The binder covers a mostly helical surface on an SGNH hydrolase-type esterase domain-containing protein from an Erysipelotrichia bacterium, where nonpolar side chains lie among lysines, an arginine and an aspartate. The structures here are models, so every effect on binding is a prediction, not a measurement.

Target sequence: MKRILIYGDSNTWGYNSEGGRHDNRWPRLLTGYEIVEEGINGRTTIFDDYKPYRNGLSGLGYALISAKPIDLLIIQLGINDLKFTDAKGSGQGLRKILDSLIDIDIKYPGANSTIFNDIKRILIVSAVESDNEESKKLASIYEKIAIEYNCFFLNPNKFVKSNDIDHIHLDEINHRKLAIAMQIAIDNILGG

Starting binder, a 64-residue minibinder: SVKESFEEILLEAESEKEFFDGMSKLLKAVAGNKEDKDILVNALRSANKIFGYSEEEYLAFVSR

Predicted structure:
């Protein structure tokens, strides 16, 4: 069974704007794969928050080493960057994350396993748009960067909307819609 | 494109019924185009992993 690491923020963790955590969050709905959920509320690409452990670049190595070996890395970040920078600045944060992954298995070979099983597969998922106007620029920026780094790309805004409570987080139906879109994308990438 | 039509159906659906109703109409609209039909059938197989219907059951839903 192929193994997928999903590295993300509150829409990966399943923050429920009506309280608690969604049981039926999109990573849990995926079928036919071994899923490692790595969502942290407030996770950024590269920015430190006053709340600790939110810097995505800082945490990525730990998540990869803990989850290895994997067949696909999925990254959905960027919305929380907008507390610190604009959409272009968030794109530069993504570049720094992807730079850290260049030659990762050549540079840091495992003793008896590598990070990736056979080839490096990365799926970049742009952020779900919020009521912050800068968020509406993220998908095109992240798509260009994904192409530059030879990553797969998904724009979730073709399939889902943020909720009407805080205009950031997904409700239950949109988690389900995102799971459908992700299942299709993953099956196409991994042959499932 | 057929891909864009599928995306719109998924975006706008508020239930499984609305999704399958939309897919049924789209499959009928592309019935004479094998490539478009194959794209949609493959997408439905993946989507059905979330819904959990047998292949026979979900094809029955979209053939109405």
């Amino acid at each position: 069974m192929k193994r997928i690491l999903i590295y993300g923020d509150s829409n990966t963790w399943g923050y429920n704007s009506e309280g608690g955590r969604h049981d039926n969050r999109w990573p849990r709905l995926l079928t036919g794969y071994e899923i490692v959920e790595e969502g942290i509320n407030g996770r950024t690409t590269i920015f430190d928050d006053y709340k600790p452990y939110r810097n995505g670049l800082s945490g990525l190595g730990y998540a990869l080493i803990s989850a290895k070996p994997i067949d696909l890395l999925i990254i959905q970040l960027g919305i929380n960057d907008l507390k610190f920078t604009d959409a272009k600045g968030s794109g530069q944060g993504l570049r720094k994350i992807l730079d850290s992954l260049i030659d990762i298995d050549i540079k840091y070979p495992g003793a008896n396993s590598t990070i990736f099983n056979d080839i490096k597969r990365i799926l970049i998922v742009s952020a779900v748009e919020s009521d912050n106007e800068e968020s509406k620029k993220l998908a095109s920026i992240y798509e260009k960067i994904a192409i530059e780094y030879n990553c797969f790309f998904l724009n979730p805004n073709k399939f889902v909307k943020s909720n009407d409570i805080d205009h950031i987080h997904l409700d239950e139906i949109n988690h389900r819609k995102l799971a459908i879109a992700m299942q299709i994308a993953i099956d196409n990438i991994l042959g499932g | 494109s057929v891909k864009e039509s599928f995306e719109e159906i998924l975006l706008e659906a508020e239930s499984e019924k609305e999704f399958f109703d939309g897919m049924s109409k789209l499959l009928k609209a592309v019935a004479g185009n094998k490539e478009d039909k194959d794209i949609l059938v493959n997408a439905l197989r993946s989507a059905n992993k979330i819904f959990g219907y047998s292949e026979e059951e979900y094809l029955a839903f979209v053939s109405r």

The binder meets the target mainly through helices 1 and 3. Each mutant is built on, and compared with, the working design, the best so far.

## Mutant 1

What do E7D and K49Q do?

Prediction: Binding is much weaker, with no reliable pose. Binder Glu7 normally rests against target Lys158 and Phe159, while Lys49 forms a salt bridge with target Asp187 and hydrogen bonds with Thr31 and Gly192. Aspartate has less reach and glutamine lacks the charge, so either could matter.

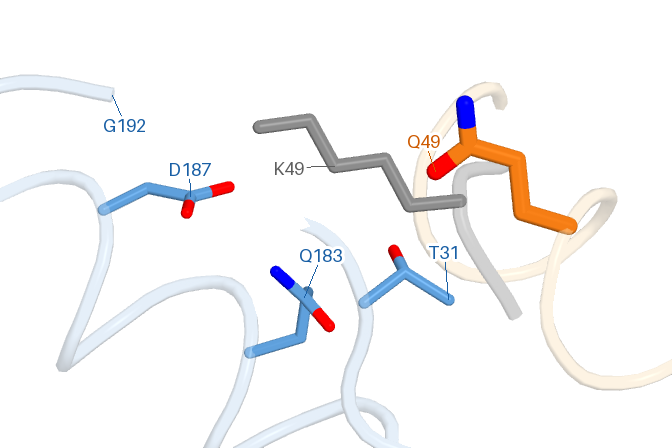
K49Q near target Thr31, Gln183, Asp187 and Gly192, with the old side chain gray, the new orange and target residues blue. Dashes in these pictures mark polar contacts in a single prediction; the text follows the consensus of the predictions, so the two can differ.

## Mutant 2

How do L10F and K17E fare?

Prediction: Binding weakens sharply, and the placement becomes uncertain. Binder Leu10 sits against target Phe159 and Ile180, where a rigid ring may not fit. Lys17, in helix 2, has no consistent target contact, though its charge reversal could contribute.

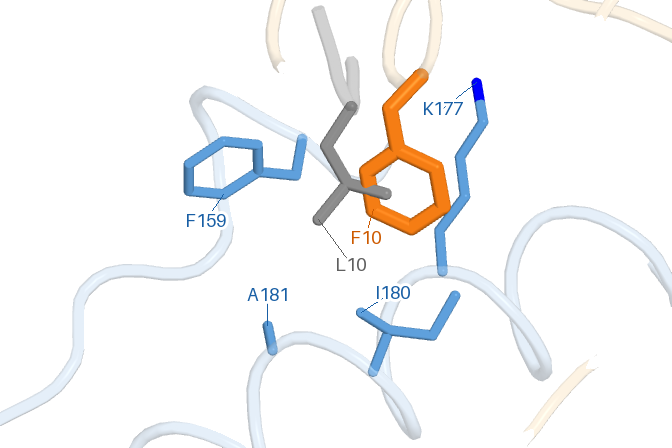
L10F with target Phe159, Lys177, Ile180 and Ala181.

## Mutant 3

What follows from L11K and I50L?

Prediction: Binding is stronger, and this becomes the working design. Binder Leu11 lay along target residues Lys158 to Lys161; lysine keeps only the Phe159 contact and a backbone hydrogen bond to Lys177. Leu50, like isoleucine, nestles among target Leu29, Ala179, Ile180 and Gln183, and binder Ala43 now meets Ile184. These contacts do not clearly explain the gain.

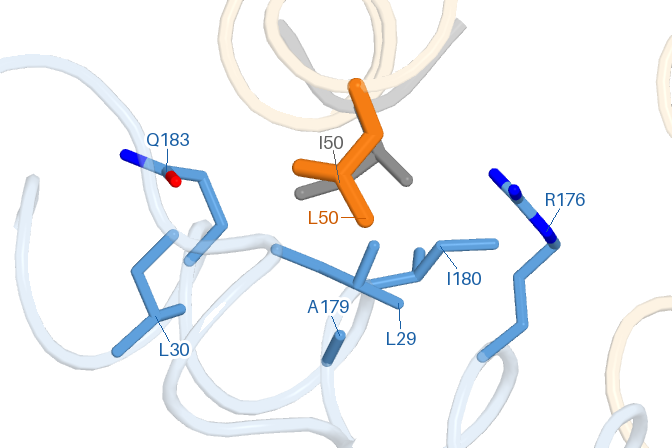
I50L among target Leu29, Leu30, Arg176, Ala179, Ile180 and Gln183.

## Mutant 4

What happens with E12M and L50Q?

Prediction: Binding is far weaker, and no dependable complex emerges. Binder Glu12, in helix 1, only grazes target Lys177. Glutamine at 50 brings a polar amide to a largely nonpolar patch, probably the greater cost.

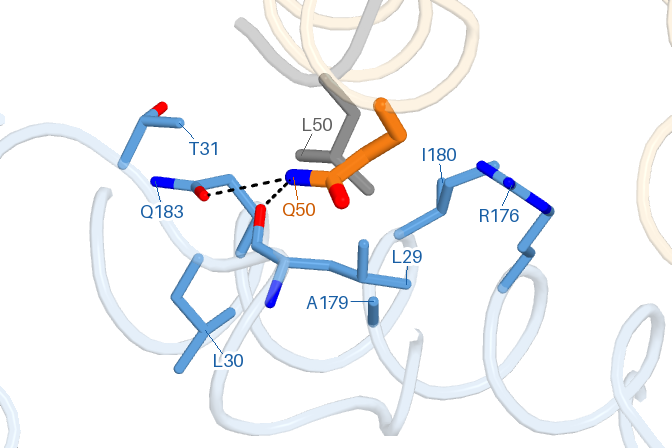
L50Q with target Leu29, Ala179, Ile180, Gln183 and their neighbors.

## Mutant 5

What about E7I and E12D?

Prediction: Binding is weaker. Binder Ile7 still touches target Lys158 but loses Phe159, while Asp12 skims Lys177 as glutamate did. Losing that contact, and a negative charge beside a lysine, may explain the drop.

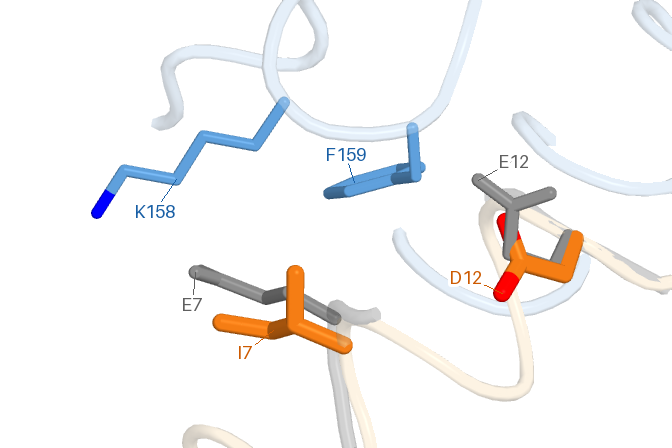
E7I and E12D, with target Lys158 and Phe159.

## Mutant 6

How does the binder respond to E12K and S46F?

Prediction: Much weaker binding results, without a trustworthy pose. Binder Ser46, in helix 3, lies against target Gln183 and Ile184 and hydrogen bonds to Asp187. Phenylalanine removes the hydroxyl and may crowd this spot, while Lys12 could repel target Lys177.

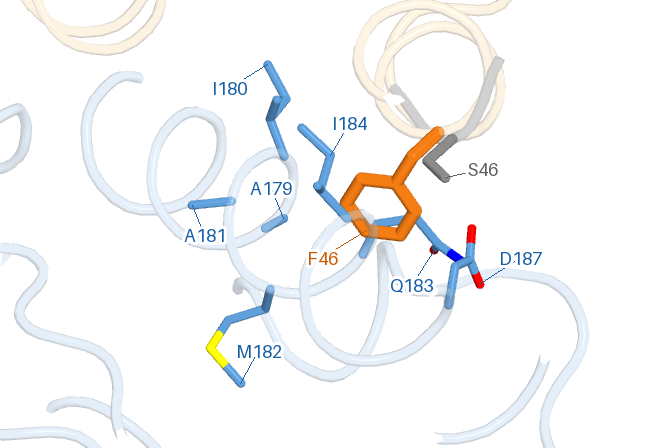
S46F laid onto the earlier design's pose, near target Gln183, Ile184 and Asp187.

## Mutant 7

What comes of K25E and L50I?

Prediction: Binding strengthens, and both substitutions enter the working design. Binder Ile50 touches the same target residues as leucine, and position 25, in helix 2, makes no lasting contact with either charge. Binder Lys11 gains contact with target Lys158 and a hydrogen bond to the Asn157 backbone. Subtly better seating or a more favorable overall charge could be responsible.

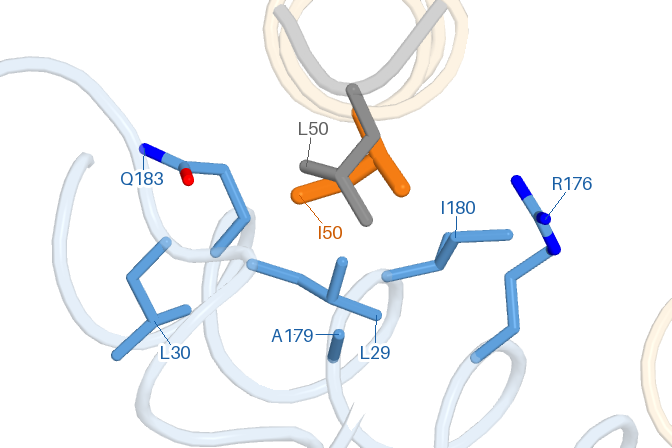
L50I among target Leu29, Leu30, Arg176, Ala179, Ile180 and Gln183.

## Mutant 8

Where do F6Y and K11L lead?

Prediction: They lead to weaker binding. Binder Tyr6 leans on target Ile184 as phenylalanine did. Leu11 keeps Phe159 and Lys177 and reaches Lys161, but gives up Lys158 and the Asn157 hydrogen bond. This suggests lysine suits position 11, although tyrosine's hydroxyl may also cost something.

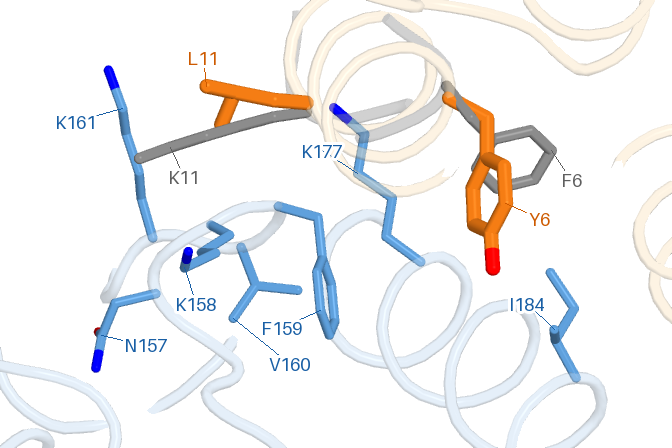
K11L and F6Y, with target Asn157 to Lys161, Lys177 and Ile184.

## Mutant 9

What is the effect of L10K and E14P?

Prediction: Binding becomes far weaker, and the pose is in doubt. Binder Leu10 contacts target Phe159, Lys177 and Ile180, so lysine would put a charge between nonpolar groups and near another lysine. Proline may also distort the binder loop where Glu14 brushes target Ile173.

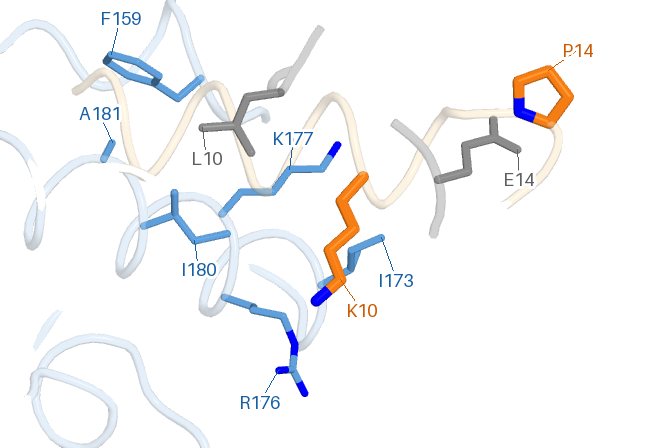
L10K and E14P laid onto the earlier design's pose, near target Phe159, Ile173, Lys177 and Ile180.

## Mutant 10

How do L10M and F51E turn out?

Prediction: Binding is greatly weakened, with no convincing placement. Binder Leu10 and Phe51 both cover target Ile180. Methionine stays nonpolar but changes shape, while glutamate replaces an aromatic ring with a charge, plausibly the harsher change.

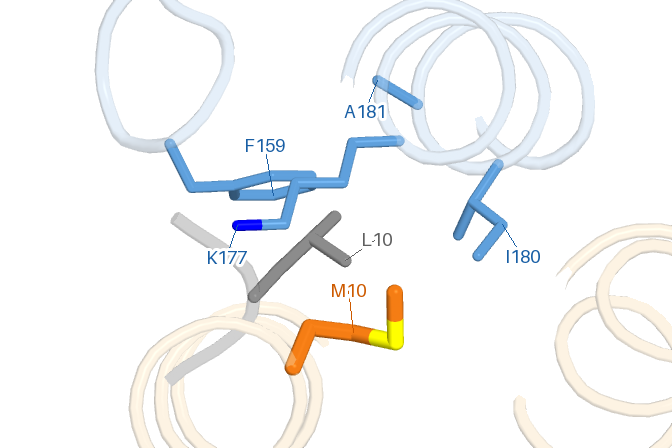
L10M with target Phe159, Lys177, Ile180 and Ala181.

## Mutant 11

What do E14I and I50D bring?

Prediction: They bring much weaker binding and an unresolved pose. Binder Glu14 is peripheral, whereas Asp50 would press a carboxylate toward target Leu29, Ala179 and Ile180. Shedding water from that charge is probably costly.

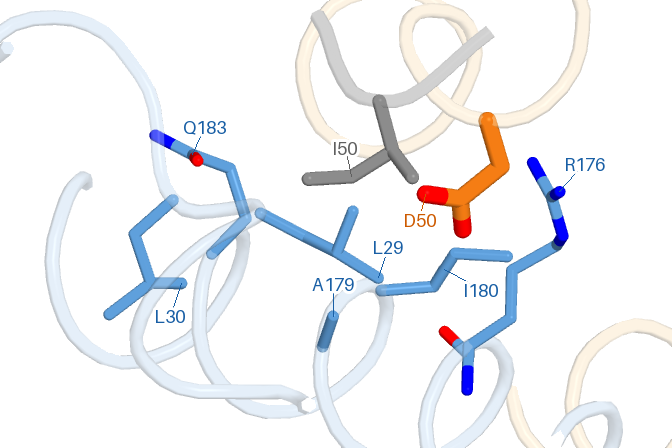
I50D laid onto the earlier design's pose, near target Leu29, Ala179, Ile180 and Gln183.

## Mutant 12

What happens with A43V and K49Y?

Prediction: Binding weakens steeply, and no credible pose is found. Tyrosine cannot reproduce binder Lys49's salt bridge with target Asp187. Valine also adds bulk in helix 3, where Ala43 only just reaches target Ile184.

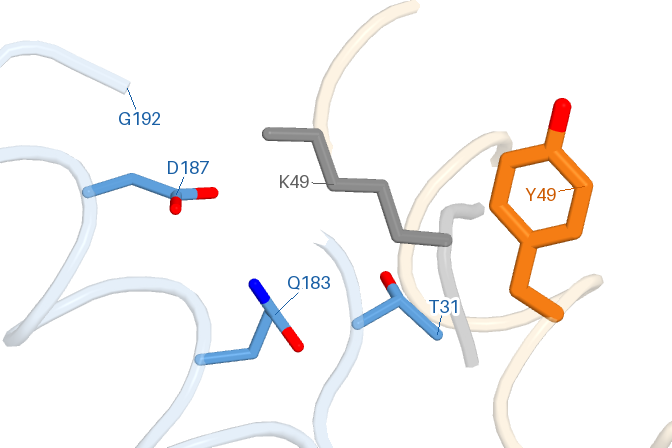
K49Y with target Thr31, Gln183, Asp187 and Gly192.

## Mutant 13

How do F6I and I50N compare?

Prediction: Binding is far weaker, and the binder's position is unclear. Isoleucine may cover target Ile184 less well than binder Phe6 does. Asparagine, like glutamine and aspartate before it, puts a polar group at binder position 50, where the target offers mostly hydrocarbon.

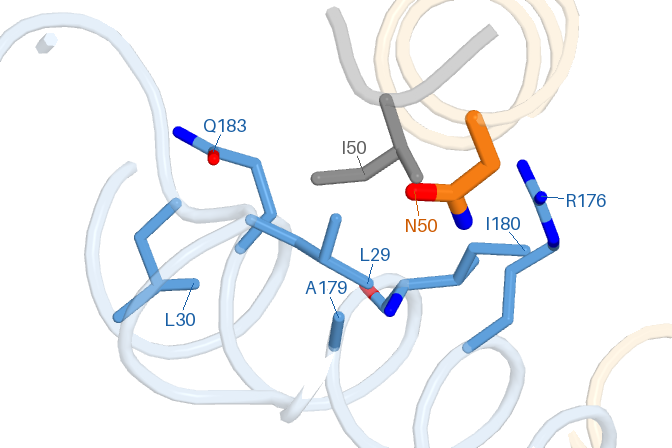
I50N laid onto the earlier design's pose, near target Leu29, Ala179, Ile180 and Gln183.

## Mutant 14

What results from pairing E12D with K49Q?

Prediction: The pair binds much more weakly. Binder Asp12 still grazes target Lys177, but Gln49 retains only a hydrogen bond to Thr31, losing Gln183, Gly192 and the Asp187 salt bridge. Binder Ser46 also loses Ile184 and its hydrogen bond to Asp187. New contacts, from binder Ala47 to target Ile180 and from the Ile50 backbone to Arg176, apparently do not compensate.

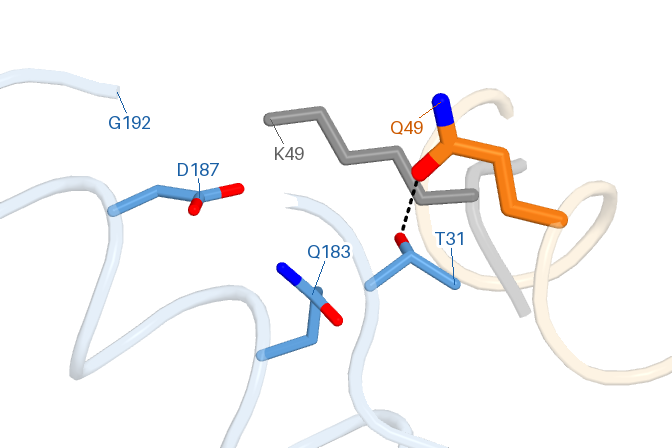
K49Q with target Thr31, Gln183, Asp187 and Gly192.

## Mutant 15

What do A43V and I50L do together?

Prediction: Binding is considerably weaker, a large drop. Binder Val43 presses on target Ile184 and Leu50 keeps isoleucine's partners, but Lys11 loses its hydrogen bond to target Asn157. Leucine was tolerated in mutant 3, so valine may be nudging the binder aside, though neither substitution is tested alone.

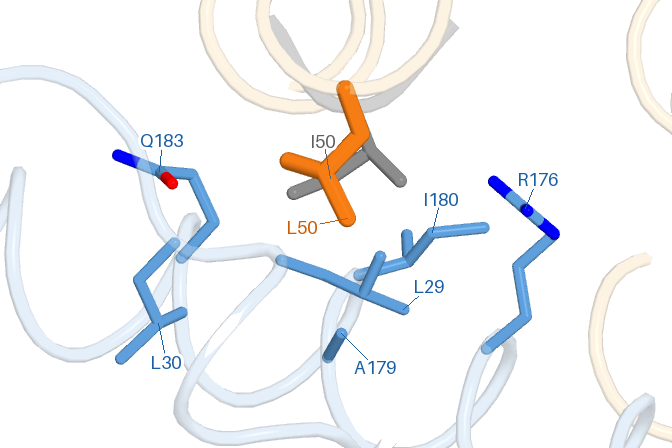
I50L among target Leu29, Leu30, Arg176, Ala179, Ile180 and Gln183.

## The overall best design

Mutant 7 is the best design, differing from the start by L11K and K25E. Its predicted binding is far stronger than the starting binder's, and its interface is modeled with confidence.

Final sequence: SVKESFEEILKEAESEKEFFDGMSELLKAVAGNKEDKDILVNALRSANKIFGYSEEEYLAFVSR

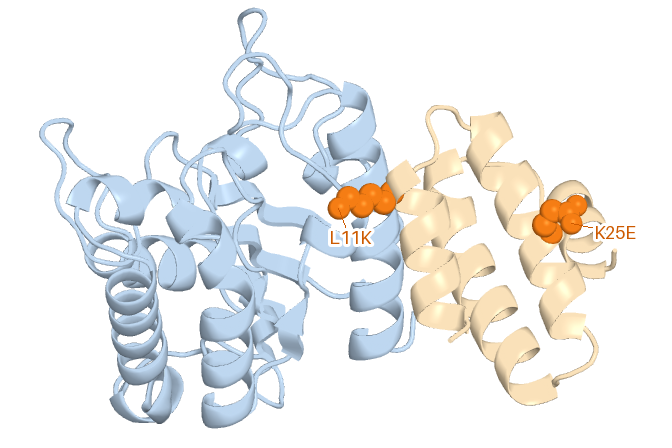
The final complex, with the target pale blue, the binder pale orange and side chains that differ from the start as orange spheres.

## What does this target want?

Because substitutions come in pairs, each position's preference is an inference. The predictions favor a nonpolar center: binder Leu10 against target Phe159 and Ile180, Phe6 against Ile184, Phe51 against Ile180, and Ile50 among Leu29, Ala179, Ile180 and Gln183. Leucine can also serve at 50.

Around that center, they favor binder Lys49 and a small hydrogen-bonding Ser46 facing target Asp187, Lys11 reaching the Asn157 backbone, and Glu7 beside Lys158 and Phe159. Glu25 is retained but has no clear interface role.

The predictions disfavor polar or charged side chains at binder positions 10, 50 and 51, loss of the positive charge at 49, and extra bulk at 43 or 46. Even nonpolar replacements for Leu10 and Phe6 appear only in mutants with much weaker predicted binding.